User: My target is the viral A-type inclusion protein from Marivirga, possibly just one domain. How does my starting design, a 77-residue minibinder, sit on it?

Target: MVKLYQLMFLCLISTAFISCTDSEKEVNSLKEEVIRIHDEVMPKMDEIMQLKKALKERESVLDSSQTEEMTAIHNHILHLDEADEEMMNWMRNYNASMENMTDEEKIEYLKNEKVAIQMVKQLMMSSITEAKTYLNQEKAE

Starting design: EDAELEELRRGVYFLLFWFRVESDDSNPEAEALRAAISYDTLDEMGRDELLAAAERLAEHFEELREEYERLKRRFGR

Predicted structure:
Amino acid sequence: MVKLYQLMFLCLISTAFISCTDSEKEVNSLKEEVIRIHDEVMPKMDEIMQLKKALKERESVLDSSQTEEMTAIHNHILHLDEADEEMMNWMRNYNASMENMTDEEKIEYLKNEKVAIQMVKQLMMSSITEAKTYLNQEKAE
Amino acid sequence: EDAELEELRRGVYFLLFWFRVESDDSNPEAEALRAAISYDTLDEMGRDELLAAAERLAEHFEELREEYERLKRRFGR
Repeated sequence: MVKLYQLMFLCLISTAFISCTDSEKEVNSLKEEVIRIHDEVMPKMDEIMQLKKALKERESVLDSSQTEEMTAIHNHILHLDEADEEMMNWMRNYNASMENMTDEEKIEYLKNEKVAIQMVKQLMMSSITEAKTYLNQEKAE
Repeated sequence: EDAELEELRRGVYFLLFWFRVESDDSNPEAEALRAAISYDTLDEMGRDELLAAAERLAEHFEELREEYERLKRRFGR
């Protein structure tokens, strides 16, 4: 009787201890993954700036009658600017300290931030690819 | 000029982000820096102020020193 209750109590303590350790490892793993994604795509900000420069140079030699090409250039610049702004906003809003959060709250927060930074990555890469494709098409002449 | 200033500001945003991710919350010098340098203050800074902010961030976290030197080489006078 007493031995059985002691065994059950030890199992409960061991299970709770293992859960606490696992949640702390998950927090650290998620944080590392979020930062890794950010660091992977942050250098693409330089490419965005270079593409905007090239697009503005193309625009500068158009005359006022080339409204369709001017509109296409402005749309590519807009998409690059949106990607840049989303990365800057993500960094501004990222709660690095996660102060006053439990491990469970940190896990939920970091999962949401992982989705958010992955979406920023997709926006950056698509805007870059579209601008590059547009600029390369004009070299056929 | 305005484009170069914005490139510098983006570089300092990255330094501040890394500083906030890696700095020790219990360090009183780091706490003072977090109070003095924020994304809002960076948005209002000019070239010399941005370079000075980058230097202060890099003094407290050696991993940032190489990026600060890159910014200084490109955007310094």

Reply: All structures and binding outcomes here are predicted, not measured. The binder's first helix lies along a methionine-rich helical surface. Its F17 nestles among target I35, H38, W90, M91 and Y94, flanked by binder Y13, F14 and V21, while R10 forms a salt bridge with target D84. On the third helix, Y39 rests against target M91 and R92, and binder D40 and D43 both pair with that arginine. Each variant builds on, and is compared with, the incumbent, the best design so far.

User: Should I prioritize R20S/Y39E?

Reply: No, predicted binding falls sharply. Binder position 20 only grazes the target. E39 pairs with target R92 but leaves M91, and the binder shifts, losing its D40 and D43 salt bridges.

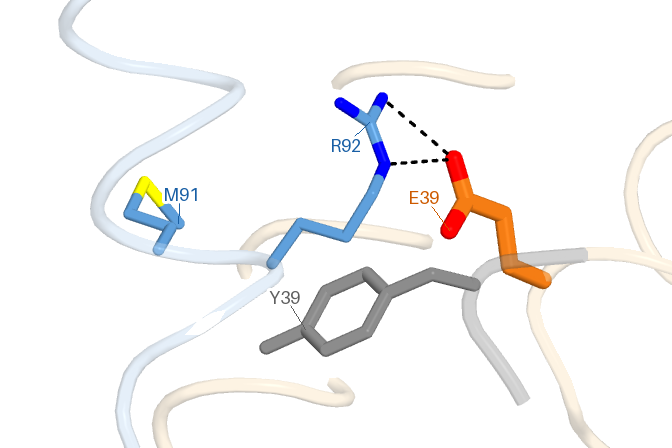
Y39E beside target M91 and R92, with the old side chain gray, the new one orange and target residues blue. These views use one predicted model apiece and draw its polar contacts as dashes; the discussion ignores those that don't recur across predictions.

User: Does F14T/V21Y make the binder less effective?

Reply: Yes, far less, by prediction. Position 14 loses target H38, and position 21 loses target Y94. Threonine may offer too little greasy surface, or tyrosine too much bulk.

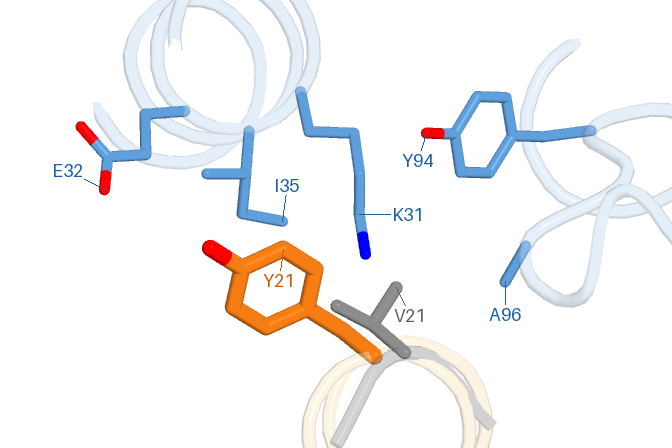
V21Y near target I35 and Y94.

User: Which direction does binding move with F17W/V21S/Y39V?

Reply: Steeply downward in the prediction. Three side chains covering the patch around target I35, M91 and Y94 change together, and no reliable placement emerges to show which matters most.

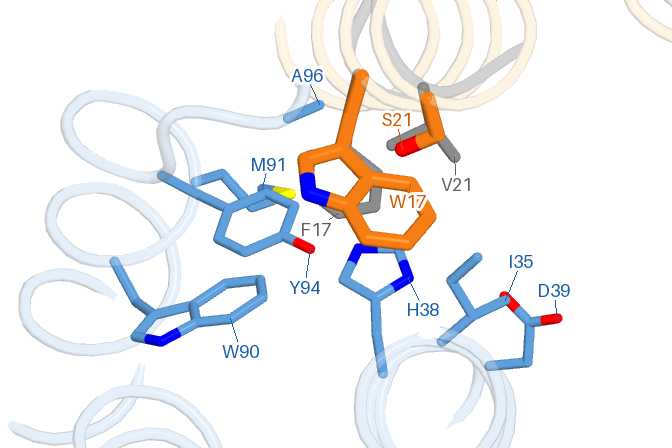
F17W/V21S near target I35, H38, W90 and Y94.

User: Would F14I/F17S tighten or loosen the grip?

Reply: It is predicted to loosen. Small, polar S17 keeps only target M91 from the ring's pocket, I14 trades target H38 for M45, and the binder shifts. The emptied pocket is a plausible cause.

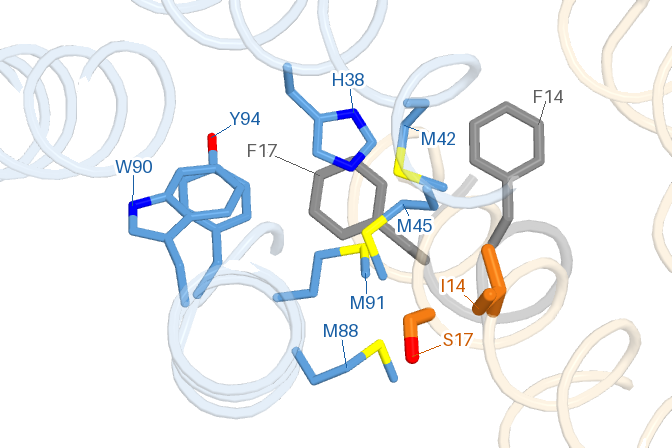
F14I/F17S near target H38, M42, M45 and M91.

User: Is R10Y/F14Y worth prioritizing?

Reply: No, computed binding falls. Y10 touches more of the target's methionines but offers target D84 a hydrogen bond instead of a salt bridge, so the missing charge may matter. Y14 keeps its neighbors, while V21 loses target I35.

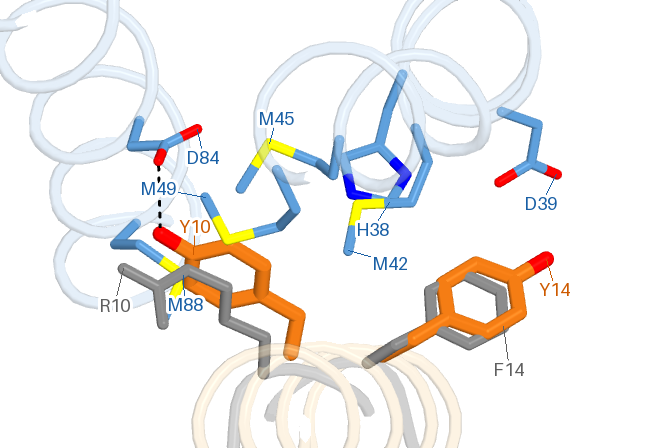
R10Y/F14Y near target H38, M42, D84 and M88.

User: Does D25E/Y39I render the binder less effective?

Reply: Yes, much less, as modelled. Loop residue E25 moves against target S97, but both I39 and Y13 lack contact with target M91, and binder D40 loses its salt bridge. Branched isoleucine may substitute poorly for a flat ring.

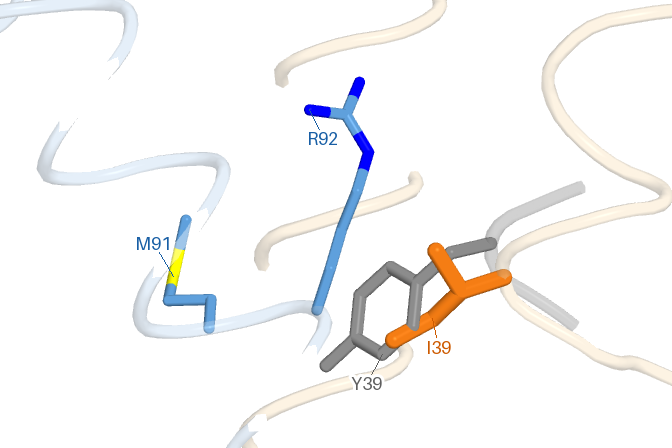
Y39I beside target M91 and R92.

User: Where does binding go with D25L/D40Y?

Reply: Far downward, by prediction, with no dependable bound arrangement. Binder D25 only brushes target S97, so removing the acid facing target R92 seems the likelier cause.

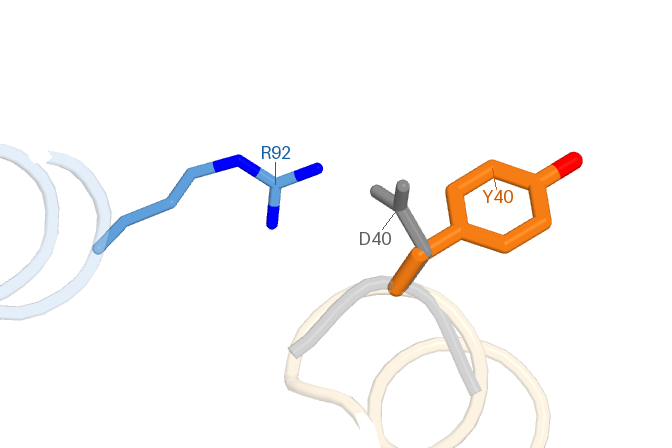
D40Y near target R92, with the variant laid onto the earlier design's pose.

User: Would R20Q/E22K tighten or loosen the grip?

Reply: It is predicted to tighten, and this variant becomes the incumbent. Q20 just skims target A96, and position 22 has no stable partner before or after. Binder F14 gains target M88 while Y13 loses target M91, but the contacts don't really explain the gain.

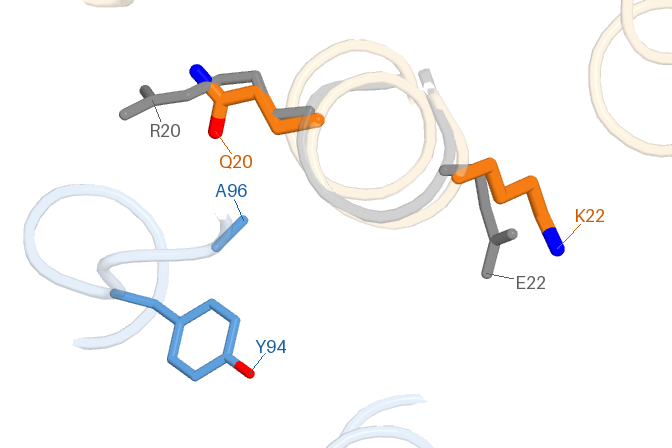
R20Q/E22K with target Y94 and A96.

User: Should I prioritize F17H/D25G/D40H?

Reply: No, expected binding drops greatly, and the binder's placement is uncertain. The swaps put a more polar ring at the hydrophobic pocket, remove an acid facing target R92 and may loosen the loop. Any could contribute.

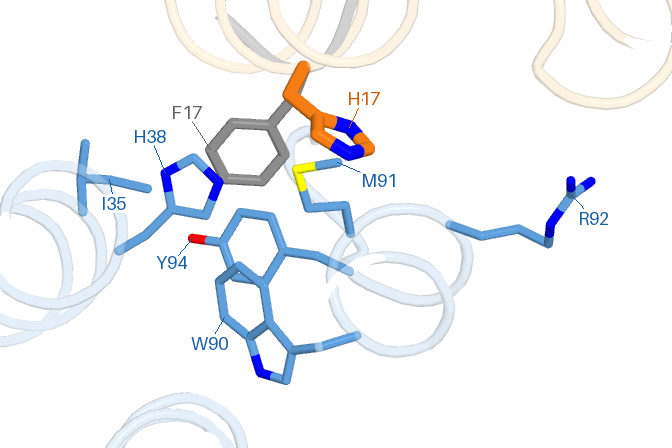
F17H near target H38, W90, M91 and Y94, overlaid on the earlier design's pose.

User: Is the binder less effective with R10K/Y13Q/F17A?

Reply: Yes, far less in the prediction. The binder shifts, K10 misses target D84 and Q13 hardly reaches target M88. Binder V21 moves toward the pocket that tiny A17 vacates, suggesting the ring helps hold the helix in register.

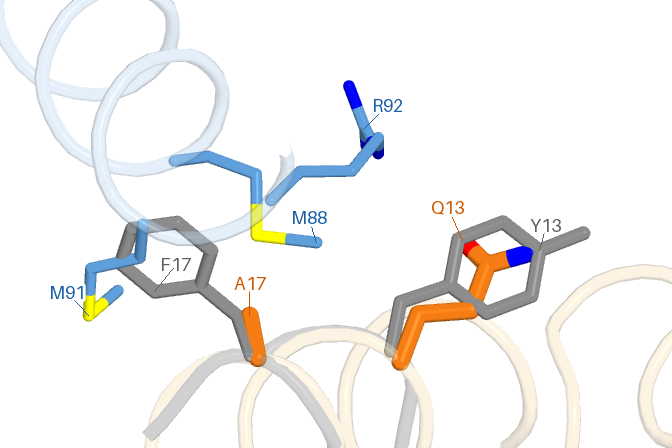
Y13Q/F17A near target M88, M91 and R92, with the old binder laid onto the new pose.

User: Which way does binding move with Q20Y/D40K/D43F?

Reply: Sharply downward, as computed, with no trustworthy complex. Position 20 is peripheral, but both acids facing target R92 disappear, and the new lysine may repel it.

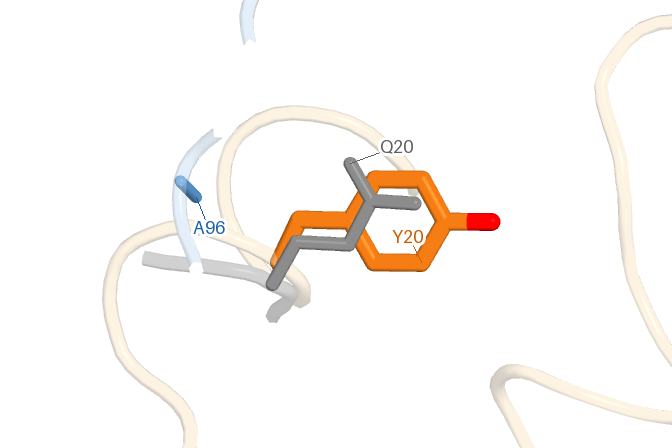
Q20Y beside target A96.

User: Would F14M/Y39F/L42I tighten or loosen the hold?

Reply: Loosen it, by prediction. The incumbent's F14 reaches target H38, M42, M45, M88 and M91, whereas flexible M14 keeps only target M42, perhaps explaining the loss. Binder F39 keeps tyrosine's partners, and binder position 42 stays off the interface.

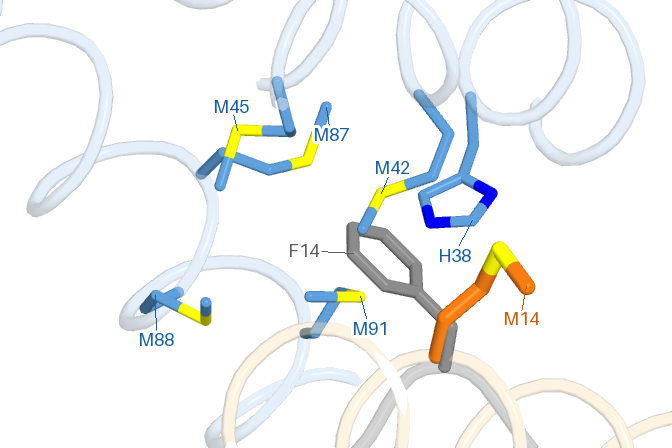
F14M near target H38, M42, M45, M88 and M91.

User: Does R10K/W18E deserve priority?

Reply: Yes, predicted binding rises, and both swaps join the incumbent. K10 preserves the salt bridge with target D84. E18 gives up a hydrogen bond to target D39 and puts a like charge beside it, normally unfavorable, but binder K22 now pairs with that aspartate and may compensate.

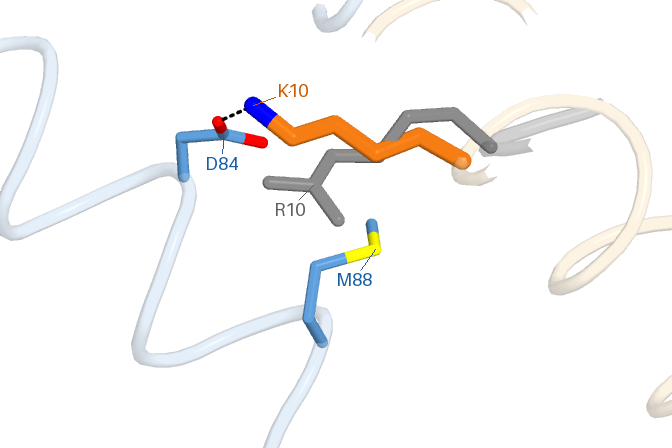
R10K beside target D84 and M88.

User: Does F17Y/E18R/K22I make the binder less effective?

Reply: Yes, much less, as modelled. Neither R18 nor I22 engages the target, so the bridge to target D39 is gone. Y17 keeps the ring's neighbors, though its hydroxyl may be costly to bury.

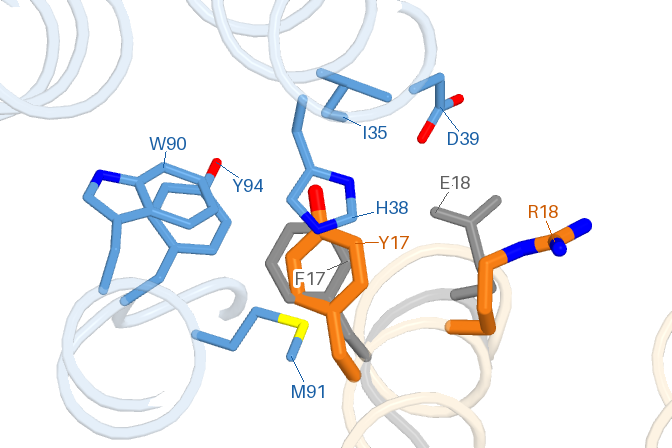
F17Y/E18R near target H38, D39, W90 and Y94.

User: Which direction does F17N/D40Y take binding?

Reply: Far downward in the prediction, which finds no convincing fit. Losing both the pocket's hydrophobic ring and a partner for target R92 probably undermines two anchors at once.

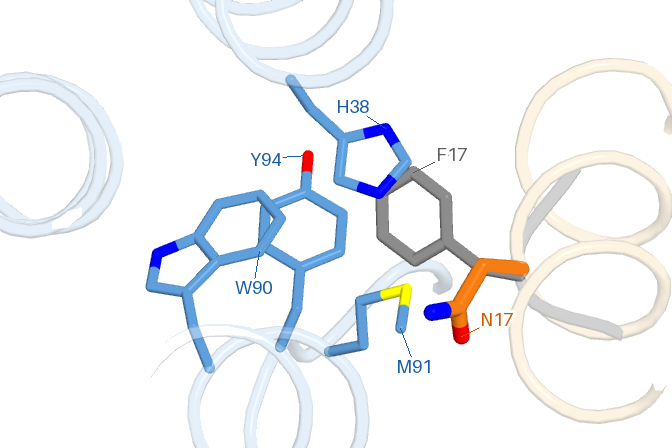
F17N near target H38, W90, M91 and Y94, superimposed on the earlier design's pose.

User: Would K10R/D40M/R74Y tighten or loosen the grip?

Reply: The computed grip loosens greatly. R10 still pairs with target D84, but binder positions 40 and 43 lose target R92, K22 loses target D39, and position 74 leaves target M49. The broken charge pairs are a likely cause.

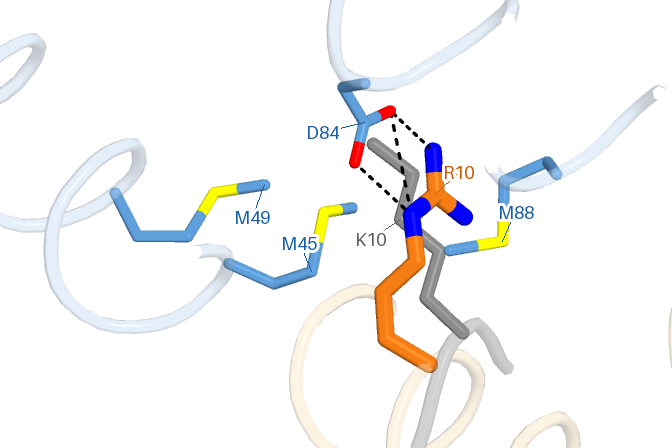
K10R near target D84 and M88.

User: Should I prioritize F17Y/R74H?

Reply: No, predicted binding falls steeply. Y17 again keeps the pocket contacts, while H74 leaves target M49 and K22 loses target D39. Both F17Y variants fare badly, but both also lose that bridge, so the hydroxyl's role remains unproven.

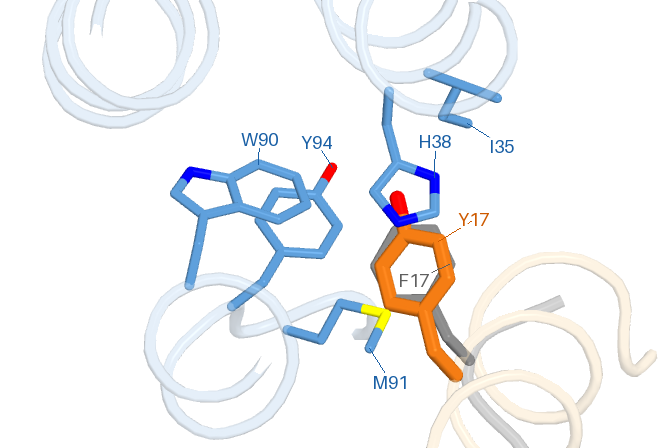
F17Y among target H38, W90, M91 and Y94.

User: Does Y13W/E18A/R70Y render the binder less effective?

Reply: Yes, far less, by prediction. W13 loses tyrosine's hydrogen bond to target R92, and Y70 loses a salt bridge with target D46. Those losses may outweigh any relief from removing the like charge near target D39.

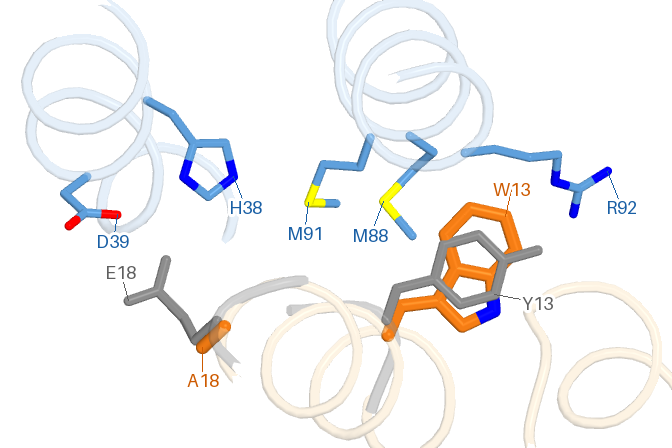
Y13W/E18A near target D39, M88 and R92.

User: Which way does binding move with Y13E/F14I/Y39F?

Reply: Upward in the prediction, making this the incumbent. E13 forms a salt bridge with target R92 as binder D40 and D43 release it. I14 leaves target H38 to sit among M42, M88 and M91, and F39 keeps a ring against target R92. F14I and Y39F each appear in losing variants too, so the new charge pair may be decisive, though no variant isolates it.

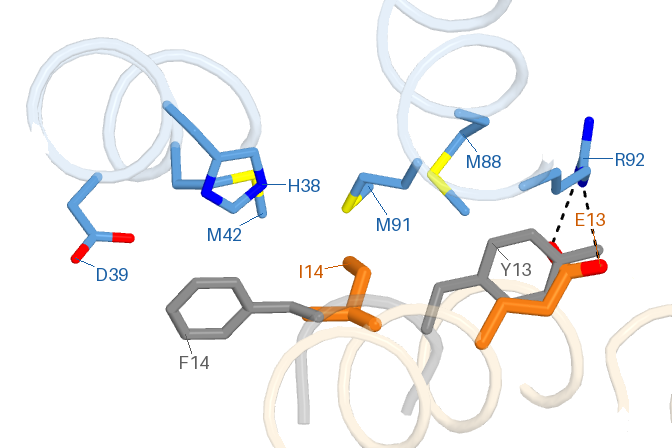
Y13E/F14I near target M42, M88, M91 and R92.

User: Which design is best overall?

Reply: This last incumbent, carrying R10K/Y13E/F14I/W18E/R20Q/E22K/Y39F. It is predicted to bind far better than the start, with a confidently modelled interface.

Final design: EDAELEELRKGVEILLFEFQVKSDDSNPEAEALRAAISFDTLDEMGRDELLAAAERLAEHFEELREEYERLKRRFGR

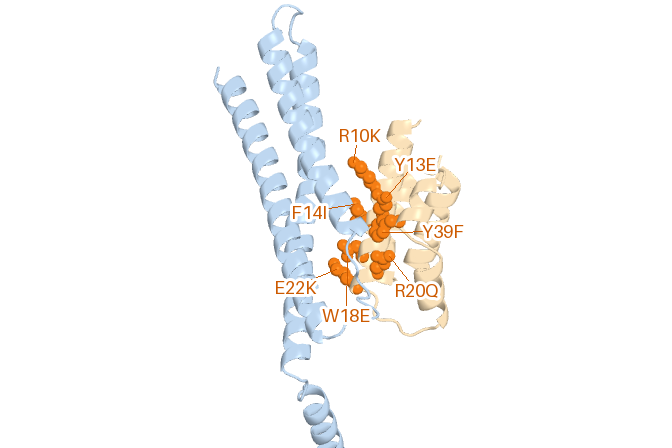
The whole final complex, with the target pale blue, the binder pale orange and side chains that differ from the start as orange spheres.

User: What does this target want from a binder?

Reply: The predictions favor a helix with a hydrophobic center bordered by matching charges, though grouped swaps leave individual roles inferred. The center is binder F17, against target H38, W90, M91 and Y94. Beside it, they favor isoleucine or phenylalanine at binder position 14 for the methionines, compact V21 against target I35 and Y94, and an aromatic ring at binder position 39 against target R92.

Around that center, they favor a positive side chain at binder position 10 for target D84, lysine at 22 for target D39, and an acid for target R92, supplied by binder E13 or by D40 and D43. They argue against replacing F17, even with another aromatic, removing the ring at 39, or swapping out D40, since every variant doing so has weaker predicted binding.